Side-chain changes in a nanobody against an FkbM methyltransferase domain

The nanobody covers a loop-rich surface of a Marinilabiliaceae methyltransferase FkbM domain-containing protein, where hydrophobic patches lie among charged residues. All structures and outcomes here come from computation, and no affinity has been measured.

Target: MSGITKFLIWLSPRKLFINAQVKIEKSWLGSNYGGFYVHLPILDASSTVFSFGVGEDISFDQALIEEKEVSVQTFDPTPRVNEFIQPHLLKNENLSFSNYGLAAQNGEVLFYPPEDAVHVSCSVVPNKQTRESAYKVQMKRLVSILEEKDIGEIDLLKLDIEGGEYDVIPDIVKDKIRIKQLQLEIHPDLFPDGRQKTKKLIKLLNEAGFKIFGVSDTCRELSFINVDFV

Starting nanobody: QVQLVESGGGLVQPGGSLRLSCAASRSIGGFYVMGWYRQAPGKERESVASHPRFYSPSYADSVKGRFTISRDNAKNTVYLQMNSLKPEDTAVYYCTTAGYRSYERSWGQGTQVTVSS

The predicted pose of the binder on its target:
């Protein structure tokens, strides 16, 4: 996104405008809309990298692997994403996937796939087939994931969890999980008082030692470095 | 595009209840969020409730505790249960969805809610 577009967003009275808070070396990785700025110098092949909410765009995760030969663990609760990612797992041993999502509480949630995912074009499909396509998807707290994997800290955490960040980030901060850098997509337009919710979220992160070093042209992909853990 | 049709609005006395329904022309299970907005005369449209696909509903402070959003994915319908209604709740209520890229919304035509004694 050009500087002119960012300037126009800044002029909008209803748009959330966010500035970087510290200046450090940064590189953009991933697609224009699925990528983030990354502080690459603190990453190496032994780094712990978690990427939540990958959907069907793993360009960010692939770019990290290409740049640092790091192993990237990806997560998404969606059954369709589990299907999407299988060929990519076969082609890249540094990529792994878990079919569960990140939340502020452990538990199961019922998921009803979109009509396109449950395709019914060929003939009459009974309601029981539609009902039987509903799945229980697993949601886990970050601390629970770390305990299961015997991991004490995270070098890079990417969150694109479609509004879950407003519940998850307070949970992560409360548990004092050690994270060196965080790539966060925010979703203020999805919620009542979303601008205020996002400002409070950033303040919470700042109080936990995270400082913004990179901001996408849309101001929706934010990159934080934790000054207490690097 | 998804078509959204709201119903259940009307005139109600202060302290009363209404249940709004929003019928979608296609499956709502794939949208990242379903929500309700309202617009009172002379005011900007404001978000009232949001129901993210995998996360807890969220409410504006002005309606928290009185309004409940829910969804029935089998019927492609989203509901807004409105209790303890106040004159300040008078507005046109709009059902909305956000797609894969969250910045684009589909909107219904709205249903009028009037709270008056």
């Amino acid at each position: 996104m050009s500087g002119i577009t960012k300037f126009l967003i800044w002029l909008s009275p209803r748009k959330l405008f966010i500035n970087a808070q510290v200046k450090i070396e940064k590189s953009w990785l991933g697609s224009n809309y699925g990528g983030f700025y990354v502080h690459l110098p603190i990453l190496d092949a032994s780094s712990t990298v978690f990427s939540f909410g990958v959907g069907e765009d793993i360009s960010f995760d692939q770019a990290l692997i290409e740049e640092k030969e790091v192993s990237v663990q990806t997560f998404d609760p969606t059954p369709r994403v589990n299907e999407f990612i299988q060929p990519h797992l076969l082609k890249n041993e540094n990529l792994s996937f878990s079919n569960y999502g990140l939340a502020a509480q452990n538990g199961e949630v019922l998921f009803y796939p979109p009509e396109d995912a449950v395709h019914v074009s060929c003939s009459v499909v009974p309601n029981k087939q539609t009902r039987e396509s509903a799945y229980k998807v697993q949601m886990k707290r970050l601390v629970s994931i770390l305990e299961e994997k015997d991991i004490g800290e995270i070098d890079l955490l990417k969150l694109d969890i479609e509004g879950g960040e407003y519940d998850v980030i307070p949970d992560i901060v409360k548990d004092k999980i050690r994270i060196k850098q965080l790539q966060l997509e925010i979703h203020p337009d999805l919620f009542p008082d979303g601008r205020q919710k996002t400002k409070k979220l950033i303040k919470l992160l700042n109080e936990a030692g995270f400082k913004i070093f990179g901001v996408s042209d849309t101001c929706r992909e934010l990159s934080f470095i934790n000054v207490d853990f690097v | 595009q998804v078509q959204l049709v709201e119903s259940g609005g009307g005139l109600v006395q202060p302290g009363g209840s209404l249940r709004l329904s929003c019928a979608a022309s296609r499956s709502i299970g794939g949208f990242y969020v379903m929500g309700w907005y309202r617009q009172a005369p002379g005011k900007e449209r404001e978000s009232v409730a949001s129901h993210p696909r995998f996360y807890s509903p969220s409410y504006a402070d002005s309606v928290k505790g009185r309004f409940t959003i829910s969804r029935d994915n089998a019927k492609n319908t989203v509901y807004l249960q409105m209790n303890s209604l106040k004159p300040e709740d008078t507005a046109v209520y709009y059902c909305t969805t956000a797609g894969y890229r969250s910045y684009e919304r589909s909107w219904g035509q709205g249903t009028q809610v009037t709270v008056s004694s």

Numbering runs sequentially along each chain, without an antibody scheme. Each step alters the running best, initially the starting nanobody, and is compared with it.

Step 1. G29A in CDR1 accompanies R101I, S102H and Y103F in CDR3. Gly29 grazes target Phe111, Tyr112 and Pro114, Tyr103 rests against target Arg220, and the other two lack steady contacts. The variant's predicted grip is looser than before. No reliable pose emerges and no single change can be blamed, so all are dropped.

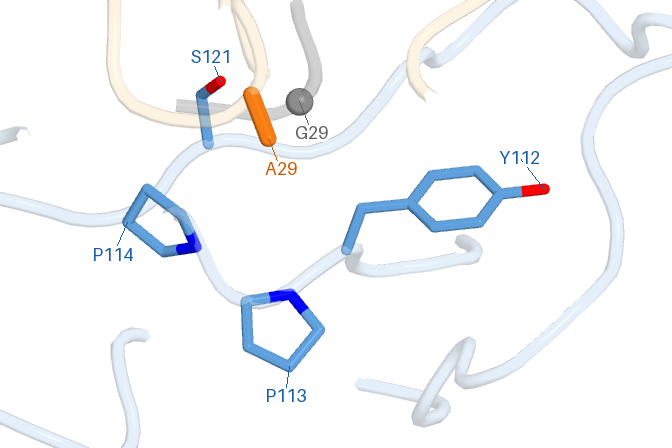
G29A near target Tyr112, Pro113 and Pro114, with the old side chain gray, the new one orange and target residues blue. Dashes in these pictures mark polar contacts in a single prediction; only those that persist from model to model count as bonds in the text.

Step 2. S50N changes a CDR2 serine that hydrogen-bonds to the backbone of target Leu190 and lies against Phe191. In terms of predicted binding, this is a large step backward. The model cannot place the variant confidently, and serine stays. Asparagine can also form hydrogen bonds, but may be too bulky this close to the target's backbone.

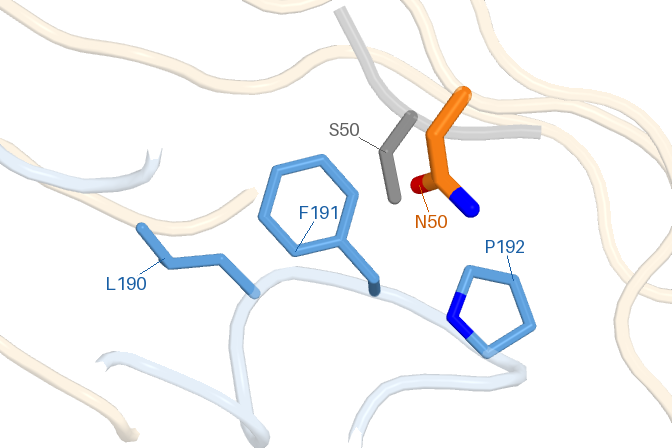
S50N beside target Leu190, Phe191 and Pro192.

Step 3. Y103R replaces the tyrosine resting on target Arg220. Binding-wise, the variant is predicted to be improved, and it becomes the running best. Arg103 meets target Tyr33 and forms salt bridges with Glu185 and Glu221, suggesting that a long, positive side chain exploits acids the tyrosine left unused.

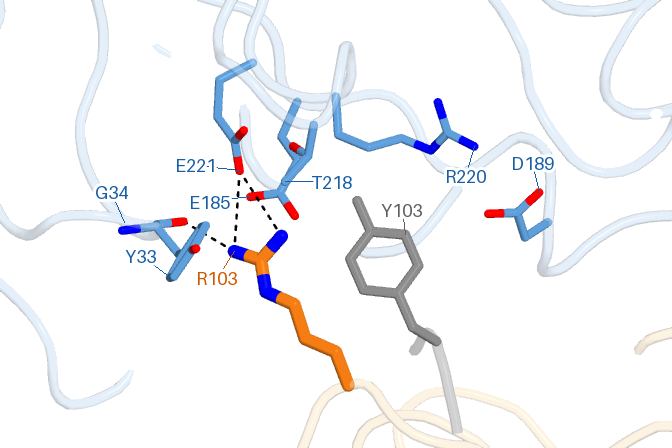
Y103R among target Tyr33, Glu185, Arg220 and Glu221.

Step 4. Y55G removes a CDR2 ring that contacts target Ala103, Met139, Ile161 and Gly164 and hydrogen-bonds to the backbone of Leu102. The modelled grip is far looser, and tyrosine is retained. No dependable pose remains, probably because glycine supplies neither the ring's packing nor its hydroxyl.

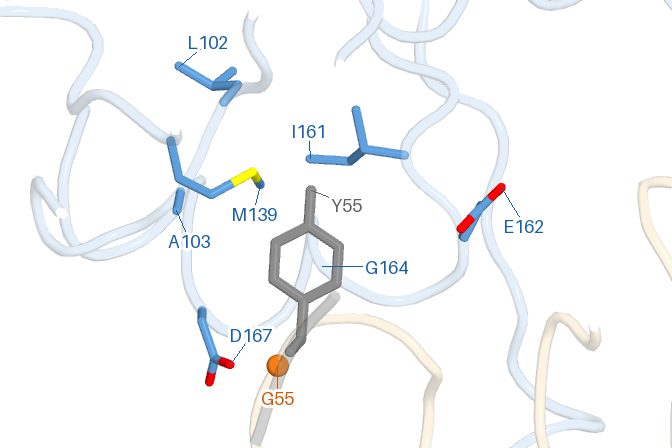
Y55G with target Leu102, Ala103, Met139, Ile161 and Gly164.

Step 5. Y32R changes a CDR1 tyrosine lying against target Glu162. In terms of computed binding, it is an improvement and is carried forward. Arginine preserves the packing and adds a salt bridge to that glutamate, the likely source of the gain. Framework Glu44 also pairs with target Arg14.

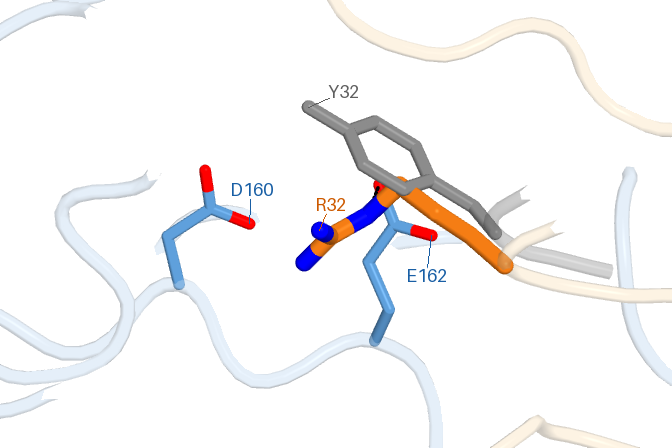
Y32R near target Asp160 and Glu162.

Step 6. S102A removes the hydroxyl from a CDR3 residue with no steady target contact. Binding-wise, the variant is predicted to be essentially unchanged and is not adopted. Alanine likewise finds no partner. Binder Arg103 loses its salt bridge to target Glu185, so that pairing seems dispensable.

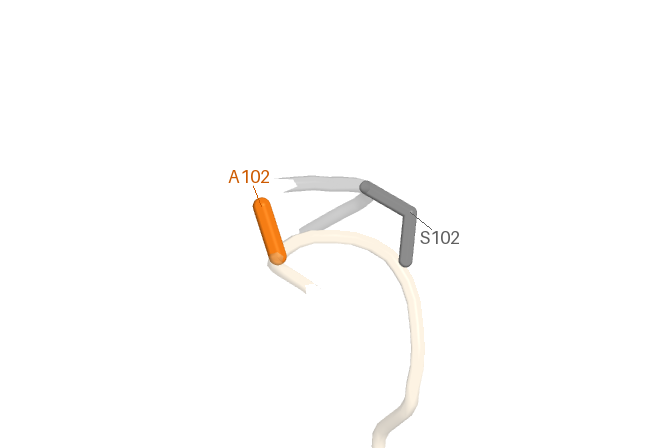
S102A, with no target residue near enough to draw.

Step 7. G30S adds a side chain where CDR1 skims target Phe111, Tyr112 and Pro114. The predicted grip is no tighter or looser, so glycine stays. Serine settles against Pro114, a contact apparently too minor to matter.

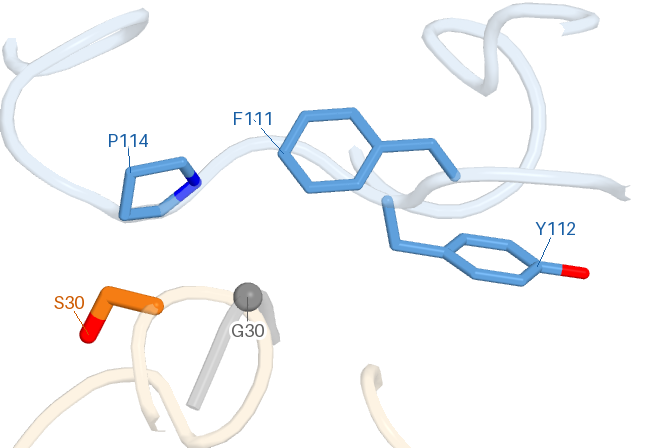
G30S beside target Phe111, Tyr112 and Pro114.

Step 8. V33L and R101G are combined. CDR1's Val33 sits on target Leu190 and Phe191, while Arg101 has no steady partner. In terms of modelled binding, the pair is a major setback and is discarded. No convincing pose is found. Leucine could fit differently, or glycine could loosen CDR3, but this step cannot separate the two.

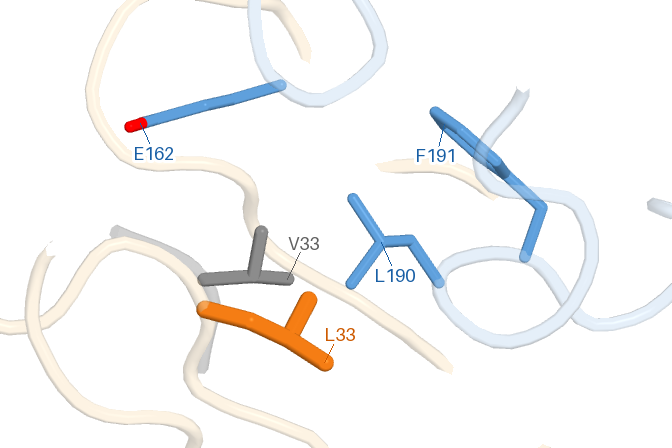
V33L near target Glu162, Leu190 and Phe191.

Step 9. A98L enlarges a CDR3 residue touching target Leu190. Binding-wise, the prediction is about the same, and alanine remains. Leucine meets the same partner, while binder Tyr100 picks up target Arg80. The extra bulk appears tolerated without benefit.

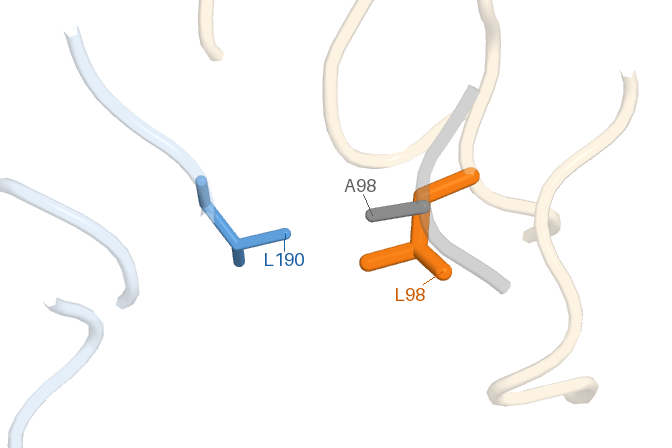
A98L next to target Leu190.

Step 10. F54L, S58G and Y59A in CDR2 accompany R101H. Phe54 nestles against target Pro77, Phe111 and Val137, Ser58 touches Pro192, Tyr59 brushes Pro192 and Asp193, and Arg101 lacks steady contacts. The computed grip is much looser, and nothing is kept. The pose is unresolved. Trimming three CDR2 side chains may remove too much packing, although histidine could also contribute.

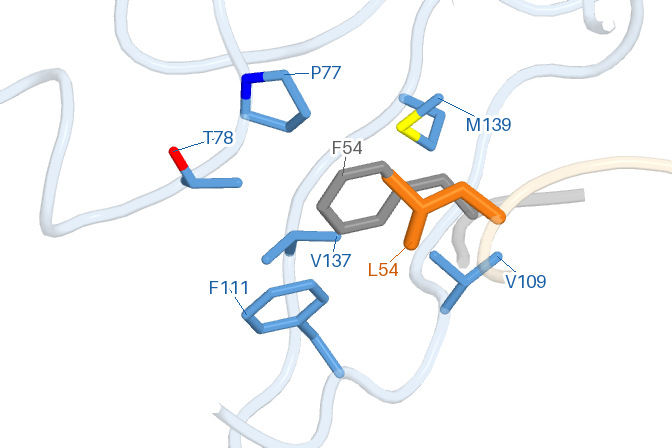
F54L among target Pro77, Val109, Phe111, Val137 and Met139.

Step 11. S27G, V33I, R53T and F54V are made together. Ser27 contacts target Pro114 and hydrogen-bonds to the Glu115 backbone, Val33 touches Leu190 and Phe191, Arg53 lies on Phe111, and Phe54 meets Pro77, Phe111 and Val137. In terms of predicted binding, the set is an improvement and becomes the running best. The pose shifts: Gly27 only grazes target Pro114, Ile33 keeps Leu190, Thr53 has no steady partner, and Val54 meets Val109, Phe111 and Met139. Binder Phe31 gains target Pro77, Thr78 and Phe111, while binder Arg32 loses Glu162 and binder Tyr37 loses a hydrogen bond to Asp189. Smaller side chains may let the loops reseat, but no change earns individual credit.

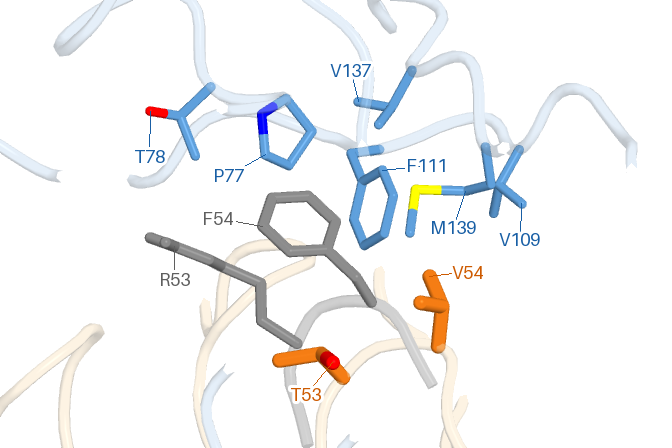
F54V and R53T near target Pro77, Val109, Phe111 and Met139.

Step 12. I33R, V54R, Y55V and R103T are combined. Ile33 touches target Leu190, Val54 and Tyr55 hold their hydrophobic sites around Met139, and Arg103 now scarcely reaches Glu185. Binding-wise, the variant is predicted to be severely impaired and is set aside. It has no trustworthy pose. Placing charges on nonpolar patches and losing the Tyr55 ring are both plausible causes.

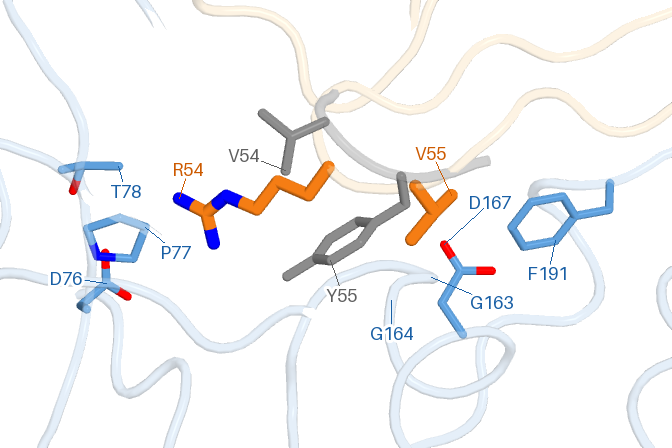
Y55V and V54R overlaid on the earlier pose, near target Pro77, Gly164, Asp167 and Phe191.

Step 13. I33L moves the branch point of the side chain resting on target Leu190. The expected grip is about as tight as before, and isoleucine stays. Leucine makes only glancing contact, and binder Glu44 loses target Arg14. This tolerance casts suspicion on R101G in step 8, although the pose has since shifted.

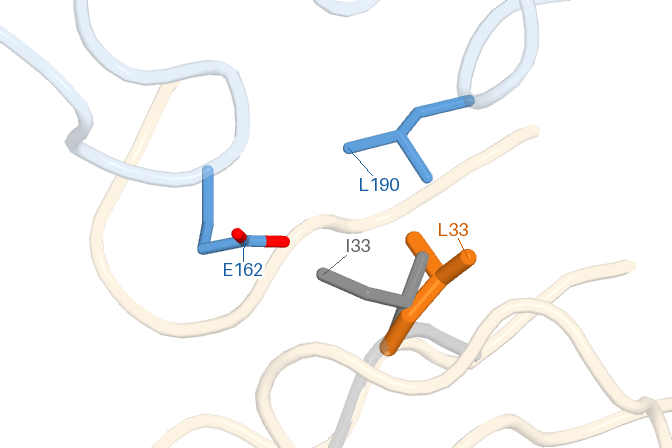
I33L beside target Glu162 and Leu190.

Step 14. G30S, Y55G, R101G and E104D are introduced. Gly30 skims target Phe111, Tyr55 retains its Leu102 hydrogen bond and surrounding packing, and Glu104 has no steady partner. Arg101 now forms salt bridges with target Asp76, Asp160 and Glu162 and hydrogen-bonds to the backbones of Gly53 and Asp160. In terms of computed binding, this is a long step backward, and it is rejected. No pose is credible. Y55G could suffice, given step 4, though emptying the acidic pocket probably costs something too.

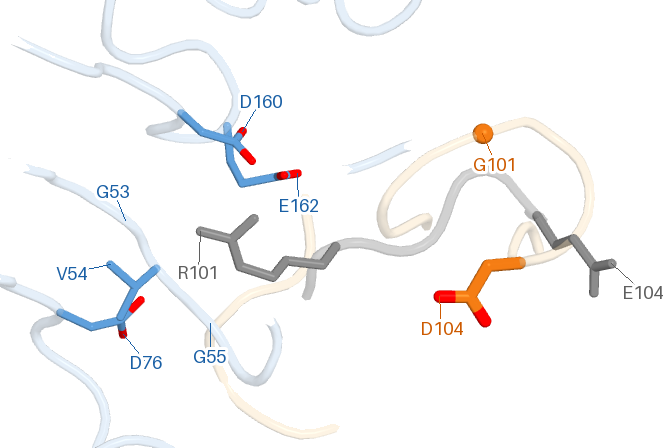
R101G and E104D overlaid on the earlier pose, with target Gly53, Asp76, Asp160 and Glu162.

Step 15. G27S restores serine where glycine grazes target Pro114. Binding-wise, the variant is modelled as roughly unchanged, so glycine remains. Serine contacts Pro114 and hydrogen-bonds to the backbone of Tyr112, which binder Asn73 also touches. A peripheral hydrogen bond may merely replace one with water.

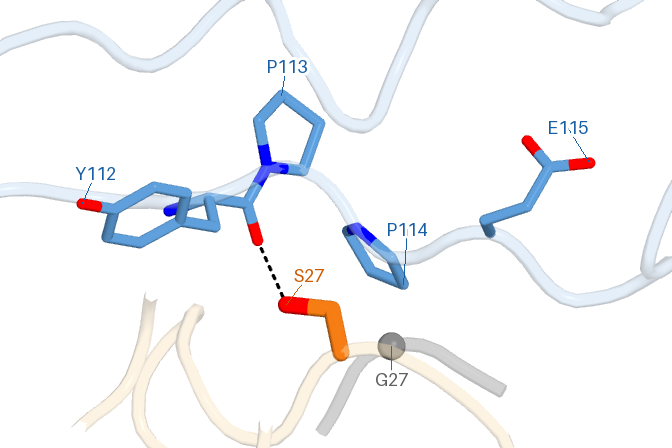
G27S beside target Tyr112, Pro114 and Glu115.

Step 16. G30A accompanies V54F. Gly30 brushes target Phe111, and Val54 contacts Val109, Phe111 and Met139. The predicted grip is tighter, and both are carried forward. Ala30 rests on target Phe111, Phe54 spans Val109, Val137 and Met139, and binder Tyr55 gains Asp167. The binder's Phe31, Glu44 and Ser58 lose contacts with target Phe111, Arg14 and Asp193, respectively. Fuller hydrophobic coverage may explain the gain, but neither change is tested alone.

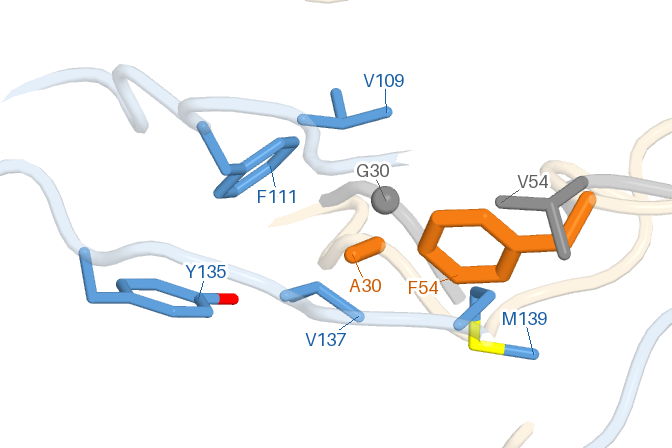
V54F and G30A with target Val109, Phe111, Val137 and Met139.

Step 17. S50L and S58M replace serines that both touch target Phe191 and hydrogen-bond to the Leu190 backbone and Lys197, respectively. In terms of predicted binding, the pair is a step backward and is dropped. The pose shifts, with Leu50 against target Leu190, Phe191 and Pro192, and Met58 reaching Tyr166 and Lys197. Framework Tyr37 and Ser47 gain hydrogen bonds, but both original serine bonds disappear, binder Phe54 leaves target Val109, and binder Tyr55 and Ser56 leave Asp167. The added bulk seems to displace CDR2.

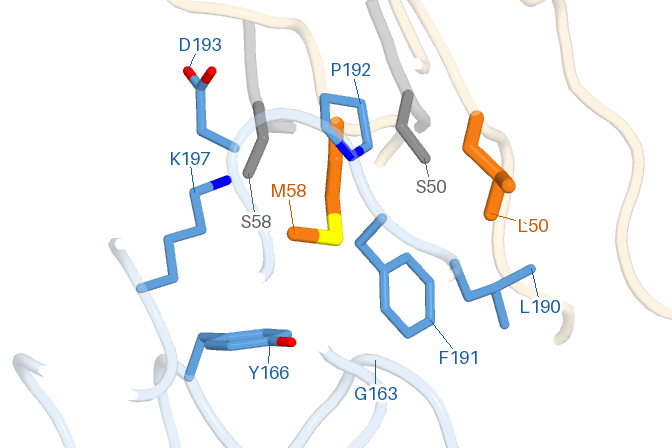
S58M and S50L near target Tyr166, Leu190, Phe191 and Lys197.

The best design overall comes from step 16 and carries S27G, G30A, Y32R, V33I, R53T and Y103R. It has a confidently modelled interface and is predicted to bind far better than the starting nanobody.

Final nanobody: QVQLVESGGGLVQPGGSLRLSCAASRGIGAFRIMGWYRQAPGKERESVASHPTFYSPSYADSVKGRFTISRDNAKNTVYLQMNSLKPEDTAVYYCTTAGYRSRERSWGQGTQVTVSS

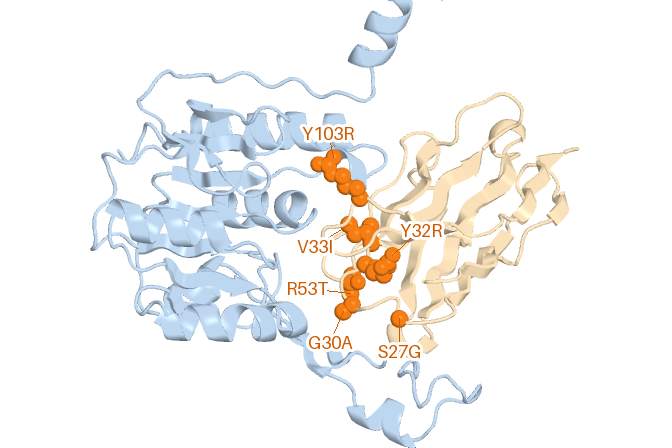
The final complex, with the target pale blue, the binder pale orange and side chains differing from the start as orange spheres.

The predictions favor tyrosine at binder position 55, bonded to the backbone of target Leu102, and a small serine at 50, bonded to that of Leu190. They also favor nonpolar side chains at 30, 31 and 54 over the target patch running from Pro77 and Phe111 to Met139, and an aliphatic residue at 33 against Leu190. Binder Ser56 and Ser58 supply polar partners for target Asp167 and Lys197.

Arg101 suits the acidic pocket of target Asp76, Asp160 and Glu162. Every variant replacing it fares worse, though always with other changes. Arginines at binder positions 32 and 103 help when introduced, but their salt bridges do not persist, and Arg103 ends near the like charge of target Arg220. Small changes at 27 and 102 matter little. The models argue against removing the Tyr55 ring, enlarging Ser50 and, less certainly, putting charge on the hydrophobic patches.